Client: The target is protein GrpE from Nitrososphaerota: MSSQNDSDEVPVNIITKDAPAEPVPCDADSDDMEEPVSQTEPKDDVSEQLVAANKRALDYEEKLKHAMADFQNLERKTRSDIENGVNAKVDGFMLDFLSIYDDFVLARQAFYEGKVNTDGLDSILRNMDSLFKKHHISQIDALGKPFDPNFHEAISIVSDPEIEENIITKEIRKGYISHERVIRPTLVEISKKG

The starting minibinder is: MSSPFRKLPLRLFKRLFDLLFGDDSDEVFDIFEEAFEKKDHDALEKLREFFEDEPADNDDDDDDDNDIKELVYQIMAQLAFILAS

The predicted pose of the binder on its target:
Amino acid sequence: MSSQNDSDEVPVNIITKDAPAEPVPCDADSDDMEEPVSQTEPKDDVSEQLVAANKRALDYEEKLKHAMADFQNLERKTRSDIENGVNAKVDGFMLDFLSIYDDFVLARQAFYEGKVNTDGLDSILRNMDSLFKKHHISQIDALGKPFDPNFHEAISIVSDPEIEENIITKEIRKGYISHERVIRPTLVEISKKG
Amino acid sequence: MSSPFRKLPLRLFKRLFDLLFGDDSDEVFDIFEEAFEKKDHDALEKLREFFEDEPADNDDDDDDDNDIKELVYQIMAQLAFILAS
């Protein structure tokens, strides 16, 4: 009990060198005898109880650190699992919606080529485009860029000796990305030298 | 207006309603089709009342779902207006 509970911690604390001043060091503290206060109780019993209590405190501290680490790991894993499940469901819905969007685009083009008024379809498509913008869903622009399988899917190849190999020459179907997650890749035609 | 392309937009709307409304899609589409083909103002008003009974609050948890339903409502109203003229 070395005085750590000495609330008399002096402002001059701590002259950390033990001058013998006290009178006592023996303070008891020498062969552990002088100290401050000599106890009449069995010294070995008190010392064993103190050692055991300190050991239990250290053990509880370690158990607490492990429990806190386990909780943090579980929280991180749980958050990741929730995000993955939500993203997968949103991706499925968005793929179905984009398929319908593509067909509205085709219908608009067919109306235009048949000289049918397209005002209603144009309005529908503008509202769908605004929804994409509101939710940070943007097109993957691919034309003229090097092919990247993370963002593009090649379904056609053209031989053109004047174009570098693996350059995207045509976009066949627009792909979409939400923030940094690709919802669907852009379908492209790429160049090959032959 | 008997363009062969007129029926295609209705089928696209049915697919959209299936995606948005699931089990209720047939009921909503029947009301939409009646209002659209017959230019029936009572059916159009009934359709608007149906959409106004959807949760209108912008709860963040349902924000995407509410936005899509509002988009479909706006699309149907605009299309009905254009085709009625």
């Amino acid at each position: 009990m070395s005085s750590q509970n000495d609330s008399d911690e002096v402002p001059v604390n701590i002259i950390t060198k033990d001058a013998p001043a006290e009178p006592v060091p023996c303070d008891a503290d020498s062969d552990d005898m002088e100290e401050p206060v000599s106890q009449t109780e069995p010294k070995d019993d008190v010392s064993e109880q103190l050692v055991a209590a300190n050991k239990r405190a250290l053990d509880y501290e370690e158990k607490l650190k492990h429990a806190m680490a386990d909780f943090q790991n579980l929280e991180r894993k749980t958050r990741s699992d929730i995000e993955n499940g939500v993203n997968a469901k949103v991706d499925g819905f968005m793929l179905d919606f984009l398929s319908i969007y593509d067909d509205f685009v085709l219908a608009r083009q067919a109306f235009y080529e048949g000289k049918v008024n397209t005002d209603g379809l144009d309005s529908i498509l503008r509202n769908m485009d605004s929804l994409f913008k509101k939710h940070h869903i943007s097109q993957i622009d691919a034309l003229g860029k090097p092919f990247d399988p993370n963002f593009h899917e090649a379904i056609s190849i053209v031989s053109d000796p004047e174009i570098e190999e693996n350059i995207i020459t045509k976009e066949i179907r627009k792909g979409y990305i939400s923030h940094e997650r690709v919802i669907r890749p852009t379908l492209v035609e790429i160049s090959k030298k032959g | 207006m008997s363009s062969p392309f007129r029926k295609l937009p209705l089928r696209l709307f049915k697919r959209l309603f299936d995606l948005l409304f699931g089990d209720d899609s047939d009921e909503v589409f029947d009301i939409f089709e009646e209002a659209f083909e017959k230019k029936d103002h009572d059916a159009l008003e009934k359709l608007r009342e149906f959409f106004e009974d959807e949760p209108a609050d912008n709860d963040d948890d349902d924000d995407d779902d509410n936005d899509i339903k509002e988009l479909v409502y706006q699309i149907m109203a605009q299309l009905a207006f254009i085709l009625a003229s």

Consultant: Every structure and binding outcome here is a prediction, with nothing measured.

Client: Step one mutates the binder with L12Y and L71M. What happens?

Consultant: L12, in binder helix 1, rests against target D103 and F104; L71, in helix 4, meets target N127, M128 and L131. The pair is predicted to impair binding. No reliable pose emerges, so the cause is uncertain, though tyrosine may be too bulky.

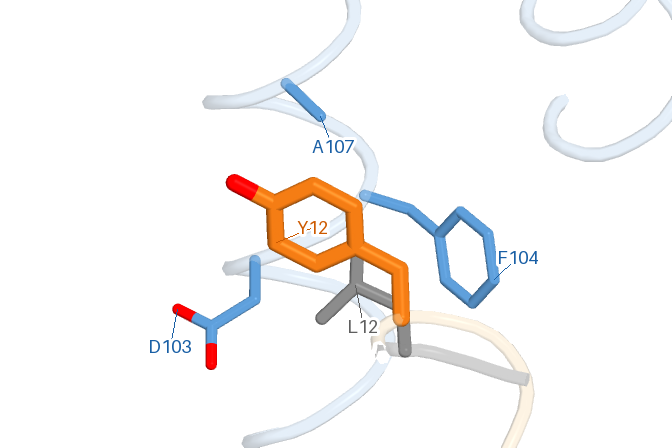
L12Y overlaid on the earlier pose near D103, F104 and A107, with the old side chain gray, the new orange and target residues blue. The close-ups each come from a single predicted structure, whose polar contacts are dashed; the description keeps to bonds found in a majority of the models.

Client: What about F5Y, L12I, L71K and I82F?

Consultant: Besides those same leucines, this changes F5, which has no stable contact, and I82, which touches target D119. The variant scores below the start. Its placement is uncertain, and no single mutation can be blamed.

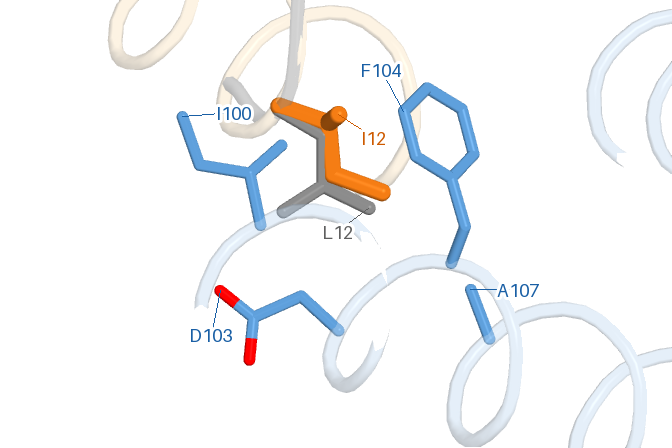
L12I beside target I100, D103, F104 and A107.

Client: Next come L8R and I75W.

Consultant: L8 has no lasting contact, while I75 lies against target I124 and N127. This is a poorer predicted binder, with no dependable pose. Tryptophan may crowd the opposing helix.

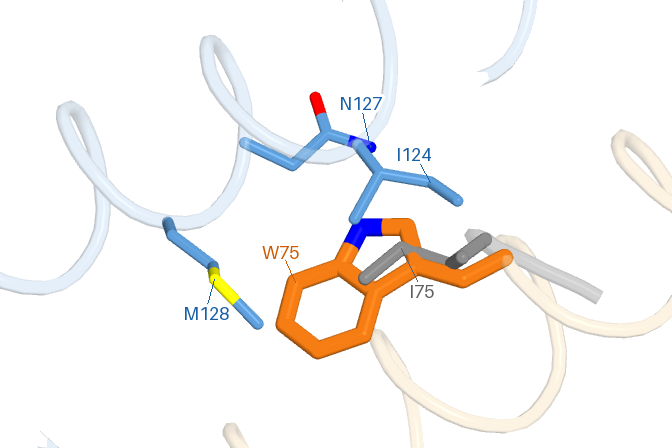
I75W with target I124, N127 and M128.

Client: And F5K, L16M, L19P and L79A?

Consultant: F5 is unengaged and L79 grazes target G120. L16 meets target F97, and L19 sits among target F93, D96, F97 and I100. Predicted binding is much weaker. The pose is unresolved, but proline plausibly disrupts helix 1 while removing a hydrophobic anchor.

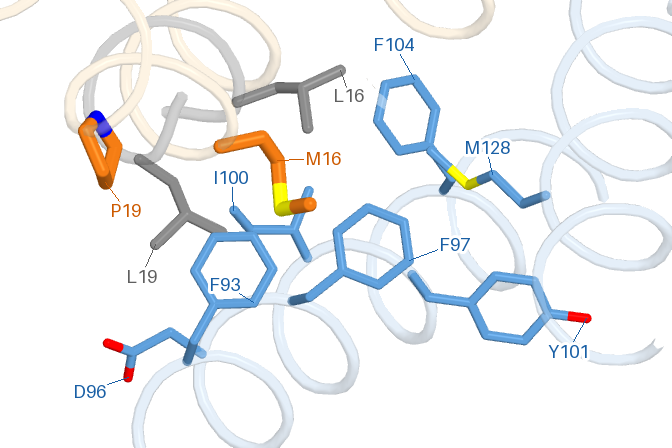
L16M and L19P overlaid on the earlier pose near target F93, F97, I100 and F104.

Client: How do L12M and Q78N fare?

Consultant: L12 covers target D103 and F104, and Q78 hydrogen-bonds to target S123. Together the mutations underperform in silico. With no trustworthy pose, I can only suggest that methionine fits less snugly or asparagine falls short of the serine.

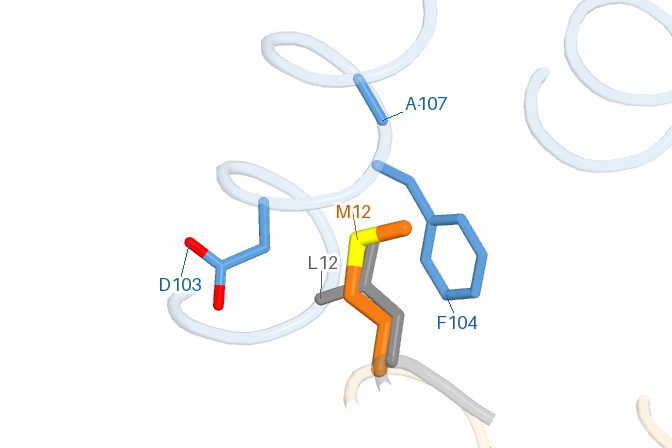
L12M near target D103, F104 and A107.

Client: Step six combines L19R and D67L.

Consultant: L19 occupies the patch around target F93 and F97; D67 forms a salt bridge with target K134 and a hydrogen bond with H135. The variant scores far below the start and finds no convincing placement. Burying arginine among aromatic rings could be costly, as could losing the salt bridge.

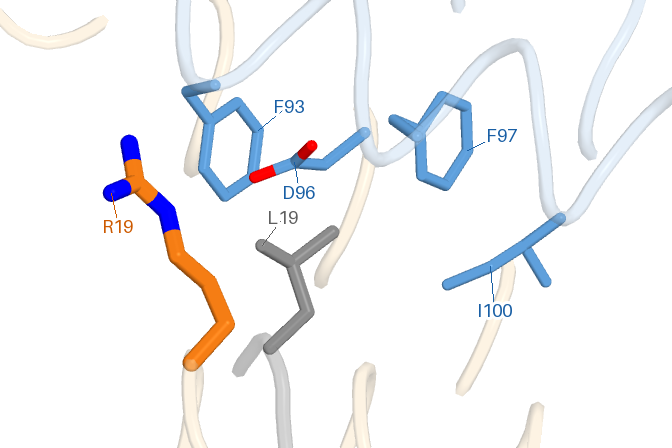
L19R overlaid on the earlier pose among target F93, D96, F97 and I100.

Client: What do F5L and I68L do?

Consultant: F5 lacks a regular partner, and I68 touches target F93 and L131. The pair is predicted to improve binding and becomes the running best. L5 now reaches target A110 and F111, while L68 meets F93 and F97. Better hydrophobic fit at either position may outweigh the contacts lost between binder F13 and target F104, and binder I75 and target N127.

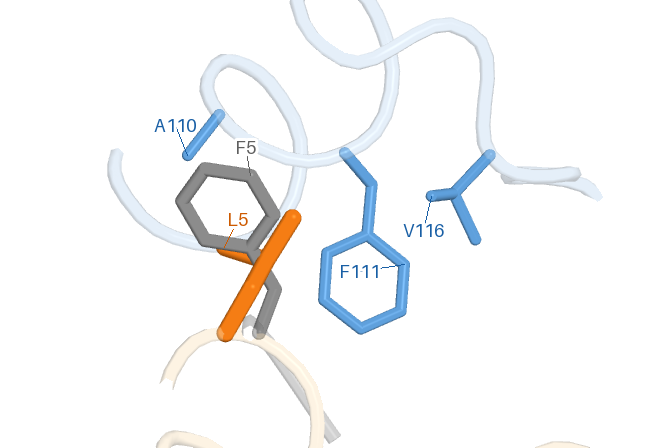
F5L beside target A110, F111 and V116.

Client: From there, what about L12Q and I75V?

Consultant: L12 still lies on target D103 and F104, and I75 on target I124. The design is predicted to bind much more weakly. It has no reliable pose, but a polar glutamine and a shorter valine would both reduce hydrophobic packing.

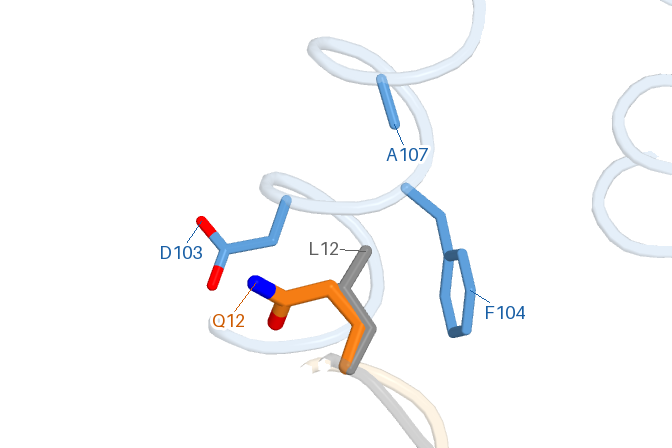
L12Q with target D103, F104 and A107.

Client: And L19H with L83Y?

Consultant: L19 nestles against target F93, D96, F97 and I100, whereas L83 has no consistent contact. This scores far below the running best. The geometry is uncertain, though polar histidine seems ill suited to that largely nonpolar patch.

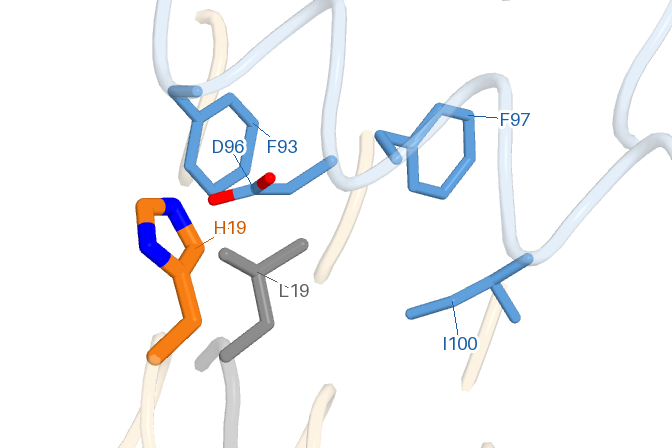
L19H overlaid on the earlier pose near target F93, D96, F97 and I100.

Client: Step ten pairs R15K with D67L.

Consultant: R15 touches target I100, hydrogen-bonds to S99 and pairs with D103. D67 touches target L131 and pairs with K134. The mutations are predicted to impair binding. K15 keeps I100 and the salt bridge but loses S99, and L67 contacts only target H135. Binder D64 also loses its hydrogen bond to H135, so a thinner polar network may be responsible.

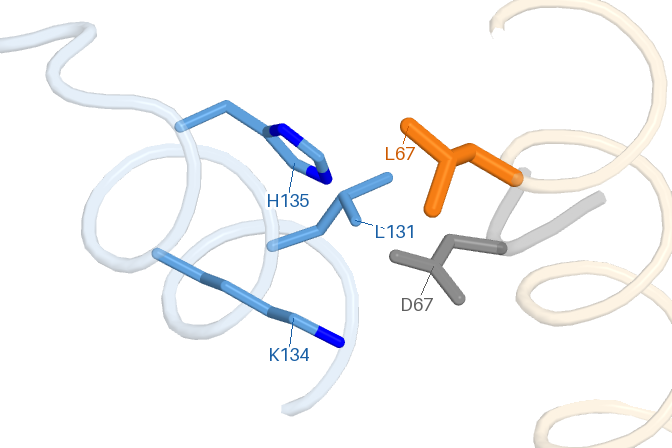
D67L near target L131, K134 and H135.

Client: What follows from L8A, L16I, D67G and L79F?

Consultant: L8 now touches target A107, L16 meets F97 and I100, and D67 engages L131 and K134; L79 has no firm partner. The result is a much poorer predicted binder, without a credible pose. Trimmed contacts or a helix loosened by glycine could contribute.

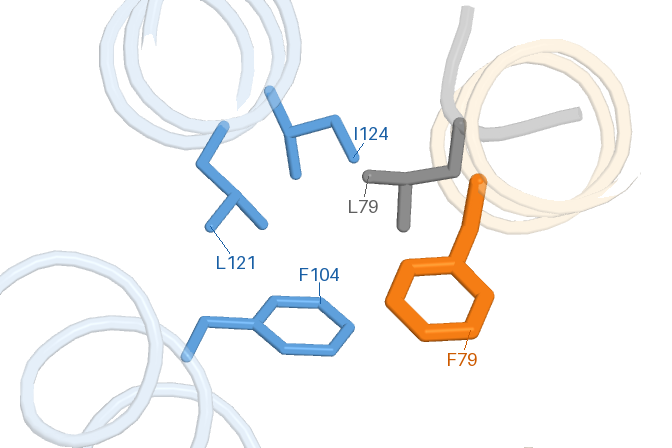
L79F beside target F104, L121 and I124.

Client: How about F13D, L19Y, L68F and Q74Y?

Consultant: F13 and Q74 only brush target F104 and N127, respectively, while L19 and L68 share target F93 and F97. This set underperforms badly in silico. No placement is dependable, but larger rings may crowd that shared patch, and aspartate puts charge near a hydrophobic surface.

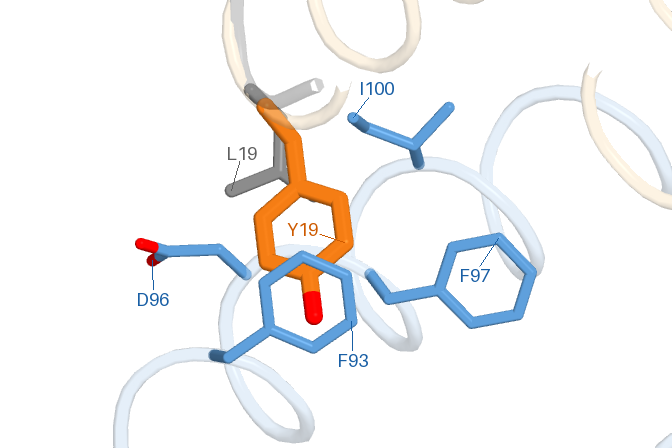
L19Y overlaid on the earlier pose among target F93, D96, F97 and I100.

Client: Then come D64L and L83I.

Consultant: D64 leans on target H135 and hydrogen-bonds to it; L83 has no persistent contact. The variant scores above the running best and replaces it. Binder L64 still touches H135, I83 remains unengaged, and binder Q74 gains packing and a hydrogen bond with target N127. That may help, although the contacts don't reveal which mutation matters.

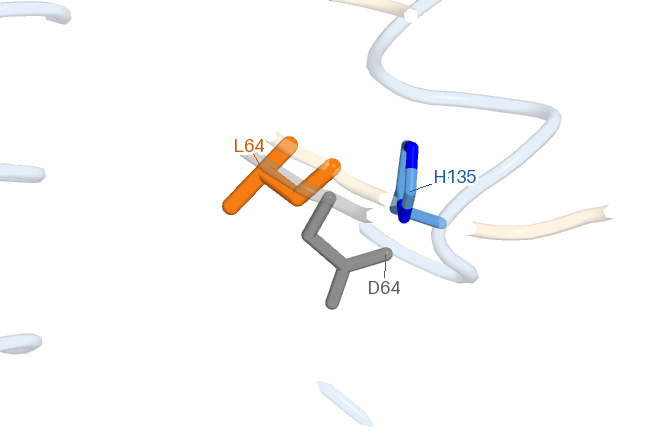
D64L next to target H135.

Client: What happens with R15M and K46V?

Consultant: R15 touches target I100 and forms a salt bridge with D103, while K46, in helix 3, has no regular partner. The design is predicted to bind more tightly, so both mutations carry forward. M15 lies against I100 and D103, and V46 reaches the target's own L64. The pose shifts, bringing binder L8 onto target F111 and binder L16 from target F97 to F104. New nonpolar packing may compensate for the salt bridge.

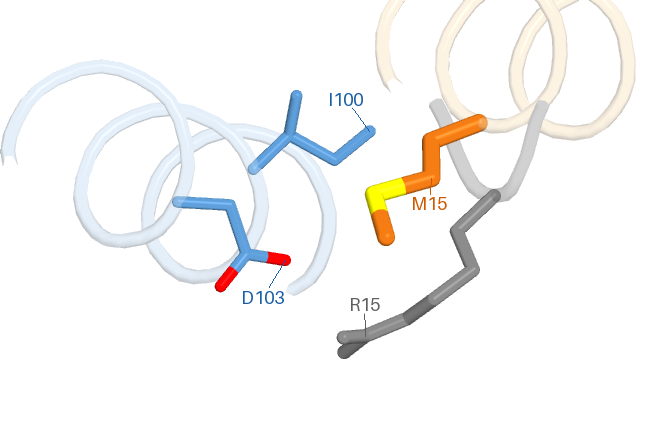
R15M near target I100 and D103, with the old binder overlaid on the new pose.

Client: And M15Q, V46K, L71E and L79G?

Consultant: M15 contacts target I100 and D103, and V46 target L64. L71 meets target N127, M128 and L131, and L79 now touches target F104 and I124. The combination outperforms the running best in silico and takes its place. Q15 retains I100 and hydrogen-bonds to D103, the restored K46 disengages, and G79 just skims I124. In another shifted pose, E71 touches target L131, forms a salt bridge with K134 and hydrogen-bonds to H135. These polar matches may explain the gain, but no mutation is isolated.

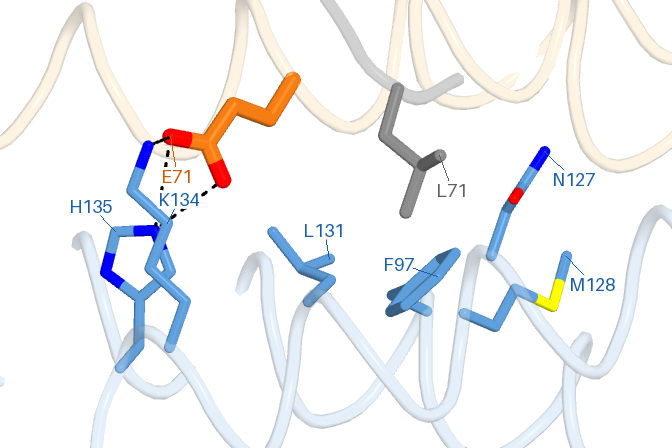
L71E with target N127, M128, L131, K134 and H135.

Client: What about L12Y with V72L?

Consultant: L12 sits against target D103, F104 and A107, and V72 against target F93 and F97. Predicted binding becomes far weaker. Y12 keeps the same partners and L72 adds target L131, but binder Q15 loses its hydrogen bond to D103 and binder L8 leaves target F111. Extra bulk may disturb the fit, though the contacts hardly explain so large a drop.

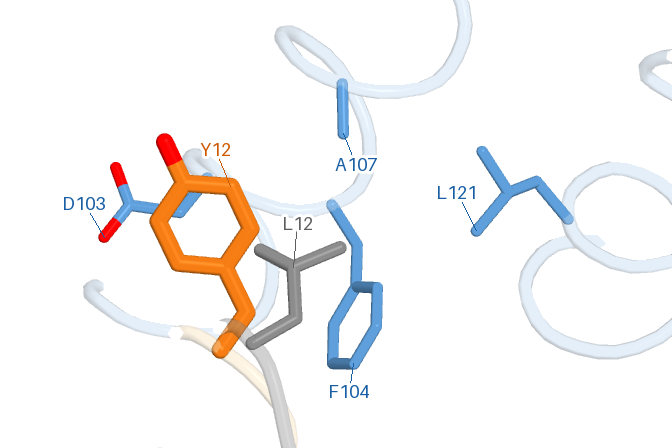
L12Y beside target D103, F104, A107 and L121.

Client: Which design comes out best overall?

Consultant: The one from step fifteen, which scores far above the start and has a confidently predicted interface. It carries F5L, R15Q, D64L, I68L, L71E, L79G and L83I: MSSPLRKLPLRLFKQLFDLLFGDDSDEVFDIFEEAFEKKDHDALEKLREFFEDEPADNDDDDDLDNDLKEEVYQIMAQGAFIIAS

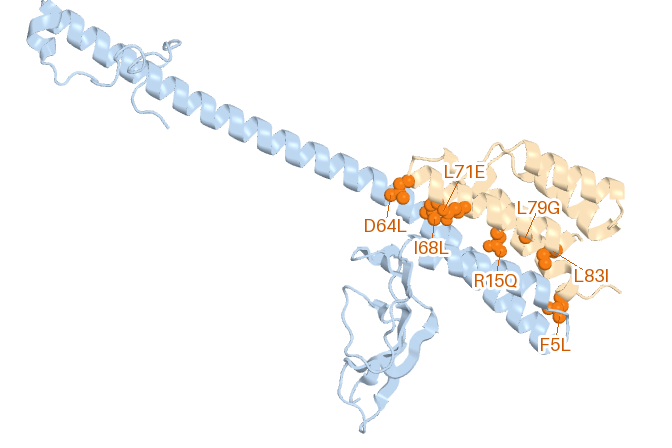
The final complex, with the target pale blue, the binder pale orange and side chains that differ from the start as orange spheres.

Client: So what does this target want from a binder?

Consultant: The predictions favor two helices presenting mostly aliphatic side chains to its hydrophobic surface. On binder helix 1, L5, L8 and P9 gather around target F111, L12, F13 and L16 cover F104, and L19 sits on F93, F97 and I100. On helix 4, L68 and V72 also meet target F93, I75 lies on M128 and L131, and I83 on G120 and I124.

Polar groups are favored at the edges: a hydrogen-bonding residue at binder position 15 facing target D103, though methionine also serves, and an acid near target K134 and H135, finally supplied by E71.

The predictions argue for keeping binder L12, L19, D67 and I75, since every variant replacing one scores lower, always alongside other mutations. Above all, they disfavor proline, charge or rings at position 19, where each replacement accompanies a large predicted loss.